Designing a minibinder against an L,D-transpeptidase domain

The target was an L,D-TPase catalytic domain-containing protein from Nocardioidaceae: MSGTTSLPPDSGEGRRIVFSEGQQRVWLVDDAGKVVRTYLVSGSLTDNLFEGTYEVFSRSRHAIGIDDSGTMEYFVRFTHGTGGAAIGFHTIPVDDGKPVQTRAELGTPQSHGCIRQARRDAIALWDFAPVGTTVVVTA

The starting binder was a 71-residue miniprotein: PLTELDMVAILLQMQRAAKRFGDPERMAVINAFVRGWQDDDAGGKNVPLEERREAFERFYREEFLPWLRAR

Here is the predicted structure of the unmutated complex.
């Protein structure tokens, strides 16, 4: 029975995606300020995504990893990491036919930049977040 | 005609070939193409699959096959 699903304070205003690095959790917040969905994710093992406010600038239904060999779906990009690789939200990558992590591991850092999601949550975020959608990254 | 998933699989194999031959400059060329090609929604406008297929086929024919044949 956790209050950890509450939207972090000072996470912006209006329609937005909020990603907490410390909680490894995403909230989808509508234009009325209502959290319409929240779920655990797996972000970066390293400090390569700075807190701040970003905008979605591109999306790919199917994508190929450059840092993480393999493929992923529903990639929603909002910034770049070191070396210029895009950072965004997508499904758990598949490499040689095998997921690179389990769904049970969501909630802990696992990647080298991007934010890995269960497929149903990746689809929900995709439907929520056309190009231009605000992304707020918090501690 | 090739499906999007067919093209994704082939692009992955191009990366694997460049890795197998230890050719980081070719890997960078392939990755630059992949970055541009996989963007369905560039600046808020959908890119038609036929246009993406044509770009893929051009890259395969003009960039990848000549490199592979020179191996």
């Amino acid at each position: 029975m956790s209050g950890t699903t509450s939207l972090p304070p000072d996470s912006g205003e209006g329609r937005r995606i909020v990603f907490s690095e410390g909680q490894q959790r995403v909230w989808l917040v509508d234009d009325a300020g209502k959290v319409v969905r929240t779920y655990l994710v797996s972000g970066s093992l390293t400090d390569n995504l700075f807190e701040g406010t970003y905008e979605v600038f591109s999306r790919s239904r199917h994508a190929i990893g450059i840092d993480d060999s393999g493929t992923m779906e529903y990639f929603v990009r909002f910034t770049h990491g070191t070396g210029g690789a895009a950072i965004g939200f997508h499904t758990i990558p598949v490499d040689d036919g095998k997921p690179v992590q389990t769904r049970a591991e969501l909630g802990t850092p696992q990647s080298h930049g991007c934010i890995r999601q269960a497929r149903r949550d990746a689809i929900a975020l995709w439907d929520f977040a056309p190009v231009g959608t605000t992304v707020v990254v918090t501690a | 005609p090739l499906t999007e998933l067919d093209m994704v699989a082939i692009l992955l194999q191009m990366q694997r070939a460049a890795k197998r031959f230890g050719d980081p400059e070719r890997m960078a060329v392939i990755n630059a193409f992949v970055r541009g090609w996989q963007d369905d929604d560039a600046g808020g406008k959908n890119v038609p699959l036929e246009e993406r297929r044509e770009a893929f086929e051009r890259f395969y024919r003009e960039e990848f096959l000549p490199w592979l044949r020179a191996r």

The site centred on the target's strand from Phe57 to Ile64 and the loop from Gly65 to Asp68, with nearby strands supplying Arg77 and Ala86. At the start, the binder's first helix lay against His62, Ile64 and Thr71, its second helix ran past Ile66 and Ile64, and the following loop met Arg59. Every structure and outcome here reflects a computed view of the interface rather than a laboratory measurement. Each variant was compared with its parent, the best design up to that point.

The first mutation was D40G, in the binder's loop. Asp40 had packed against the target's Ser60 and Arg61 and hydrogen-bonded to the backbone of Arg59 and Arg61. The change was predicted to improve binding, and the variant became the parent. Gly40 made no lasting contact and the binder's Asp41 let go of Arg59, but on the first helix Glu4 gained a bond to the target's His62 backbone and Val8 settled against His62 and Ala63. A more flexible loop may have let that helix seat better.

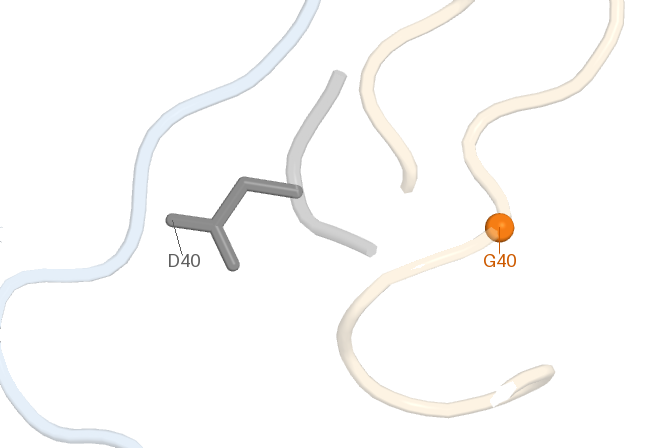
D40G, with the old binder overlaid on the new pose and no target residue near enough to draw; close-ups show old side chains in gray, new ones in orange and target residues in blue. Each close-up shows one of several predicted models, with close polar atoms joined by dashes; the text counts only contacts that most of the models share.

N31K and D39W were made together on the second helix. Asn31 had touched the target's Ile66 and hydrogen-bonded to Asp67, while Asp39 had rested on Ala86 and formed a salt bridge with Arg77. The modelled interface deteriorated sharply, and no reliable pose emerged. Both mutations replaced a short polar side chain with a larger one, but their effects could not be separated here.

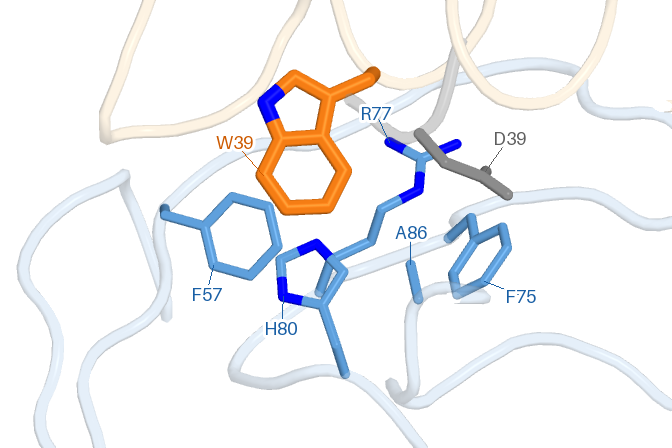
D39W, overlaid on the parent's pose, with the target's Phe57, Phe75, Arg77, His80 and Ala86.

V34I added one carbon to a second-helix residue that sat against the target's Ile64 and Ile66. It was predicted to be strongly deleterious. Ile34 kept the same partners, yet the binder's Gln15 and Arg16 lost contact with Asp68. Perhaps the extra bulk in a snug hydrophobic spot shifted the binder.

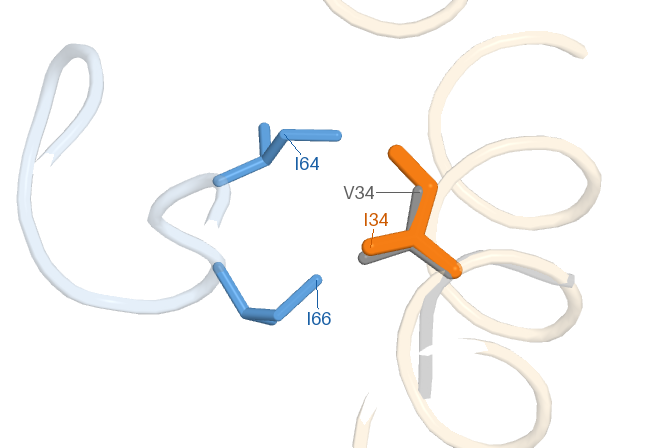
V34I beside the target's Ile64 and Ile66.

D39Y replaced the aspartate that paired with the target's Arg77 and touched Ala86. It was predicted to be neutral, so the parent stayed. Tyr39 packed on both residues and formed hydrogen bonds with Ser58 and the Ala86 backbone. These may have offset the lost salt bridge, and the position evidently had room for a ring.

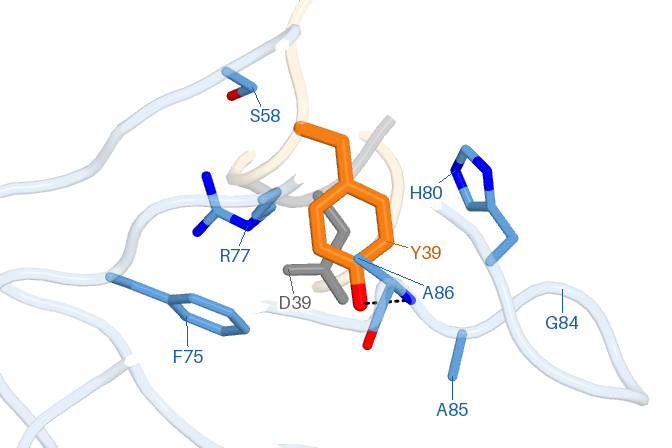
D39Y among the target's Ser58, Phe75, Arg77, His80 and Gly84 to Ala86.

Q38W changed a second-helix glutamine that packed on the target's Ala63 and Ile64, bonding through its side chain to the Ile64 backbone and through its own backbone to Arg77. The variant scored far below the parent and could not be placed with confidence. A rigid indole probably could not reproduce the slender amide's fit against the strand.

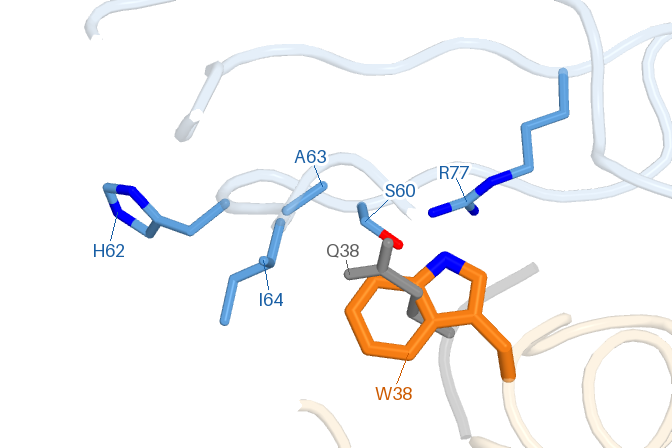
Q38W with the target's Ser60, His62, Ala63, Ile64 and Arg77.

L12F enlarged a first-helix leucine that only grazed the target's Ile64, Asp68 and Thr71. The mutation was predicted to impair binding severely. Phe12 packed against all of these and Gly70, but the binder's Arg16 and Lys19 lost contacts with Asp68. The ring may have acted as a wedge, gaining local packing at the expense of the helix's overall fit.

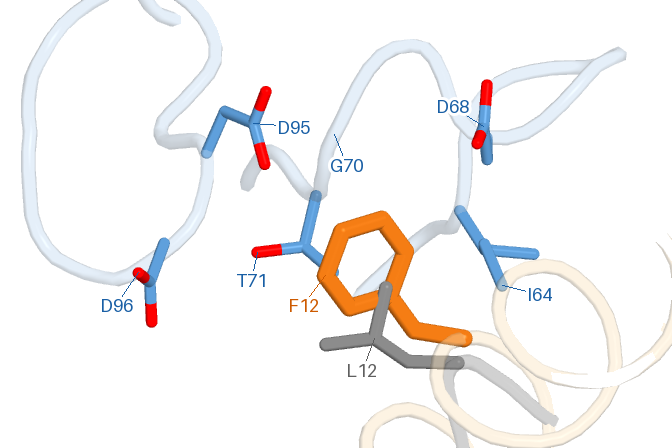
L12F near the target's Ile64, Asp68, Gly70, Thr71, Asp95 and Asp96.

G36V altered a second-helix glycine that had no consistent contact with the target. It was predicted to be advantageous and was carried forward. Val36 also stayed clear of the target, so the contacts offered no explanation. Glycine is unusually flexible, and replacing it may have steadied the helix.

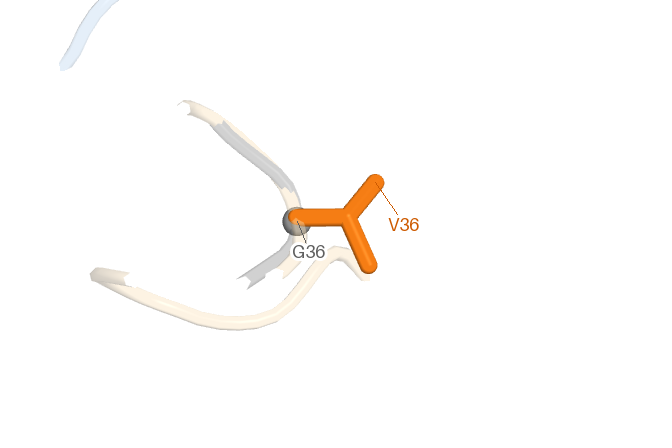
G36V, with no target residue close enough to show.

Q38F put a different ring in place of the glutamine that lay on the target's Ala63 and bonded to the Ile64 backbone. The modelled interface deteriorated. Phe38 held only a backbone bond to Arg77, and the binder's Asp39 gained a similar one. Together with Q38W, this suggested that the strand's exposed backbone suited a slim polar partner better than an aromatic one.

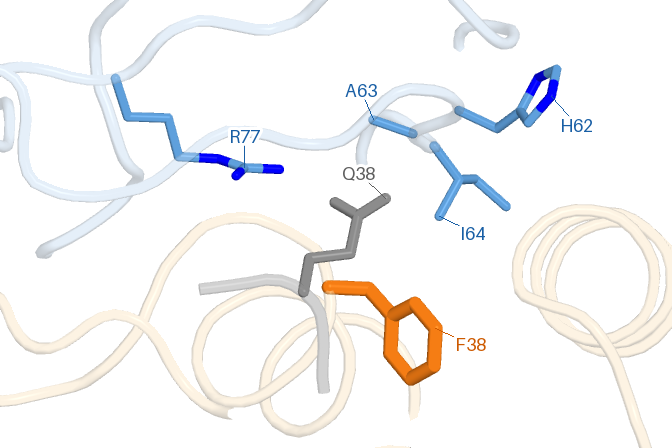
Q38F alongside the target's His62, Ala63, Ile64 and Arg77.

V8F enlarged the first-helix valine resting on the target's His62 and Ala63. This variant scored well below the parent. Phe8 additionally reached Ile64 and Thr71, but the binder's Glu4 lost its bonds to the Arg61 and His62 backbone, and Gln15 lost its bond to Asp68. The ring probably propped the helix away from its polar partners on either side.

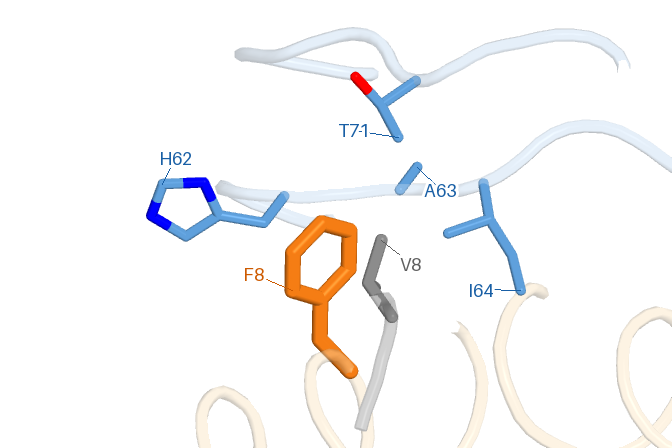
V8F against the target's His62, Ala63, Ile64 and Thr71.

V8A trimmed the same valine on His62 and Ala63, and came with M27Q, which replaced a second-helix methionine lying on the target's Asp67. The pair was predicted to be highly damaging. Ala8 only brushed Ile64, Gln27 made no stable contact, and the binder's Gln15 came away from Gly65 and Asp68. Lost packing at either position could have been responsible.

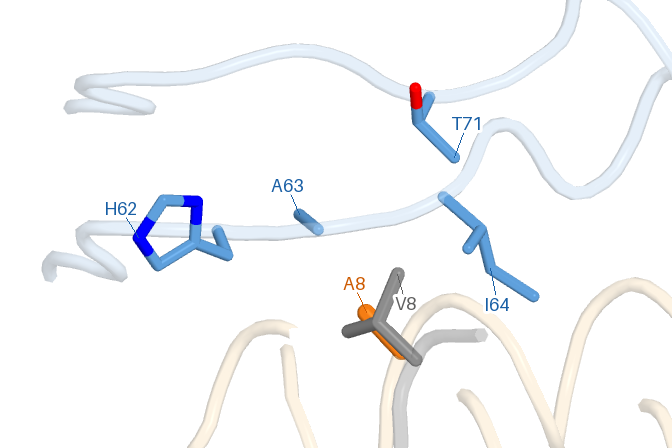
V8A with the target's His62, Ala63, Ile64 and Thr71.

R16M removed a first-helix charge that formed salt bridges with the target's Asp68 and Asp96. The mutation was predicted to be tolerated, without a gain, and was not kept. Met16 found no regular partner, and the binder's Gln15 and Lys19 also lost contacts with Asp68, while Val34 gained packing on Ile66. Salt bridges exposed to water often contribute little. The result also cautioned against blaming earlier declines on lost Asp68 contacts alone.

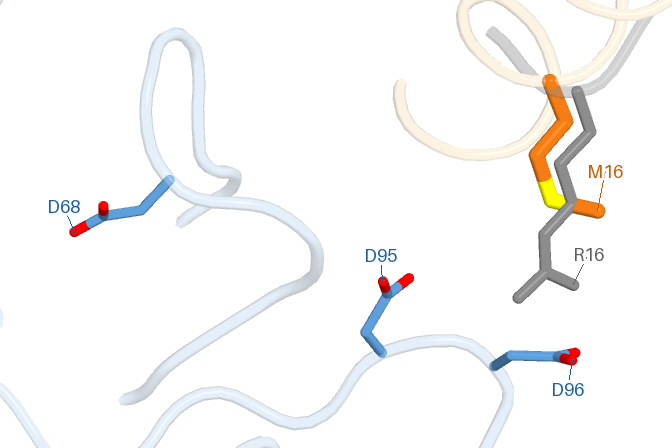
R16M near the target's Asp68, Asp95 and Asp96.

N31K was then made alone, replacing the asparagine that touched the target's Ile66 and bonded to both the side chain and backbone of Asp67. It was predicted to impair binding. Lys31 kept only the packing on Ile66, and the binder's Gln15 and Arg16 lost Asp68. A positive charge might seem suited to an acidic loop, but the short amide's hydrogen-bond geometry apparently mattered more. This mutation may also have contributed to the decline when paired with D39W.

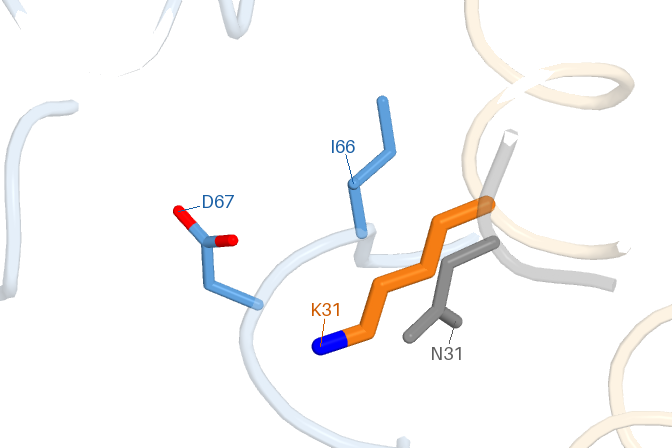
N31K beside the target's Ile66 and Asp67.

Q15K changed a first-helix glutamine that packed on the target's Ile64 and Asp68 and bonded to the backbone of Gly65 and Asp68. The variant scored below the parent. Lys15 retained Ile64 and Gly65 but lost Asp68, as did the binder's Arg16 and Lys19, despite some new contacts elsewhere. An amide can both donate and accept hydrogen bonds, whereas lysine only donates, which may explain the poorer fit to this loop.

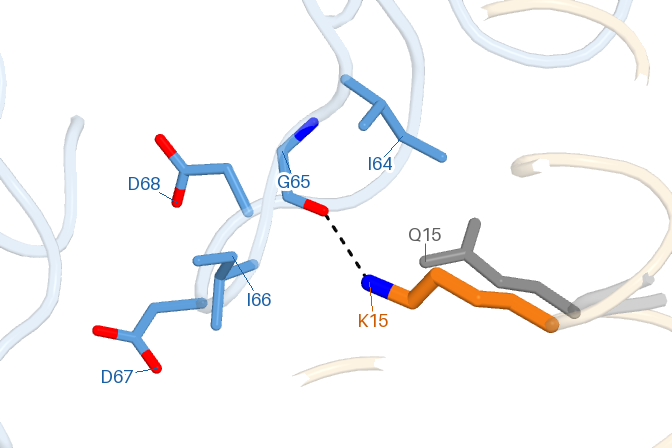
Q15K along the target's stretch from Ile64 to Asp68.

D39E lengthened an aspartate that, in this parent, only lightly touched the target's Phe57, Ser58, Arg77, His80 and Ala86. It was predicted to be neutral and was not adopted. Glu39 packed on Arg77 and Ala86 and bonded to His80, while the binder's Glu4 lost its bond to Arg61 and Gln38 its packing on Ile64. As with tyrosine, gains and losses seemed to balance.

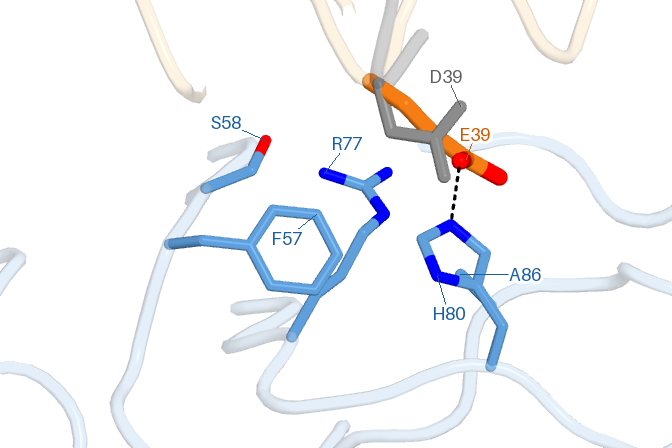
D39E among the target's Phe57, Ser58, Arg77, His80 and Ala86.

R26Y and K45E were introduced together. Arg26, on the second helix, had no persistent target contact, and Lys45, in the loop, just skimmed the target's Phe57. The modelled interface improved greatly, and both mutations passed into the parent. Tyr26 remained out of contact, while Glu45 packed on Arg59 and Trp126 and formed a salt bridge and a backbone-to-backbone bond with Arg59. The binder's Asn46 also bonded to the Phe57 backbone. Reversing the charge near an arginine was a plausible cause, but neither mutation was tested alone, and Tyr26 may have helped through the binder's own fold.

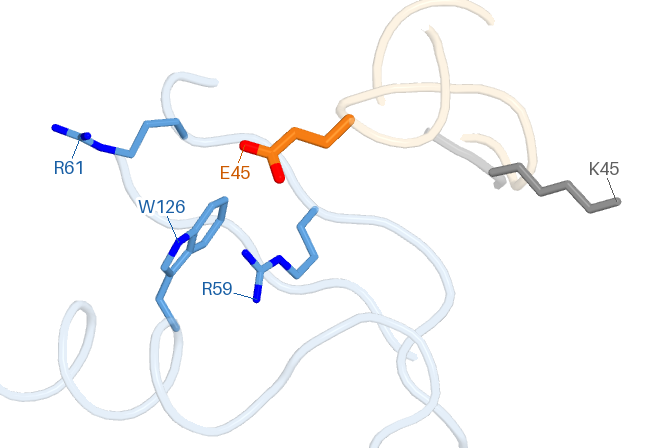
K45E, with the old binder overlaid on the new pose, near the target's Arg59, Arg61 and Trp126.

D41Q neutralized a loop aspartate that by then made only glancing contact with the target's Phe57. The variant scored about level with the parent, which was retained. Gln41 touched Phe57 just as lightly, suggesting that this position had become peripheral.

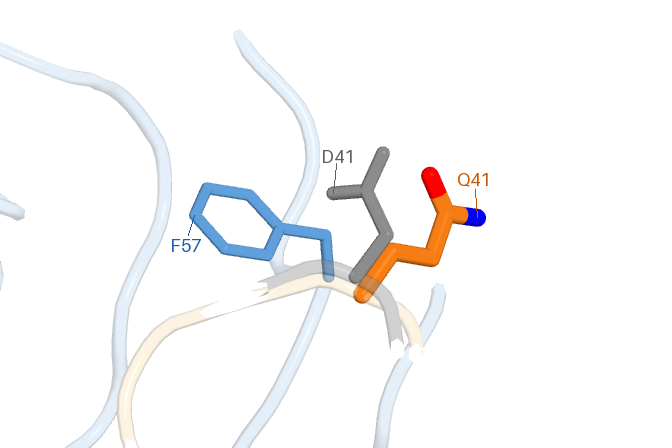
D41Q beside the target's Phe57.

The best design carried D40G, G36V, R26Y and K45E, had a confidently modelled interface, and scored far above the start: PLTELDMVAILLQMQRAAKRFGDPEYMAVINAFVRVWQDGDAGGENVPLEERREAFERFYREEFLPWLRAR

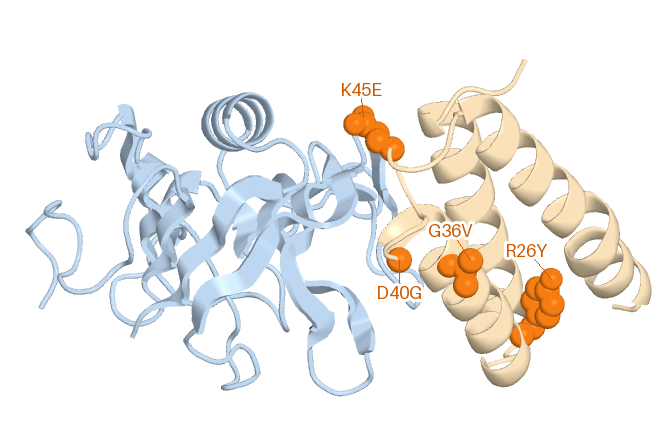
The final complex, with the target in pale blue, the binder in pale orange and the mutated side chains as orange spheres.

Against this target, the predictions favor modest hydrophobic side chains over the surface from His62 to Ile66, namely the binder's Val8, Leu11 and Val34, with Leu12 at the edge. Around these they favor polar groups that meet the target's backbone: Glu4 at Arg61 and His62, and the amides Gln15 at Gly65 and Asp68, Asn31 at Asp67, and Gln38 at Ile64. The best model also placed an acidic residue, Glu45, against Arg59 and Trp126, though its benefit was seen only together with Tyr26. Glycine at binder position 40 and valine at 36 were favored without touching the target, and positions 16, 39 and 41 tolerated some substitution. The predictions argue against extra bulk at 8, 12 and 34, aromatic rings at 38, and lysine in place of the amides at 15 and 31.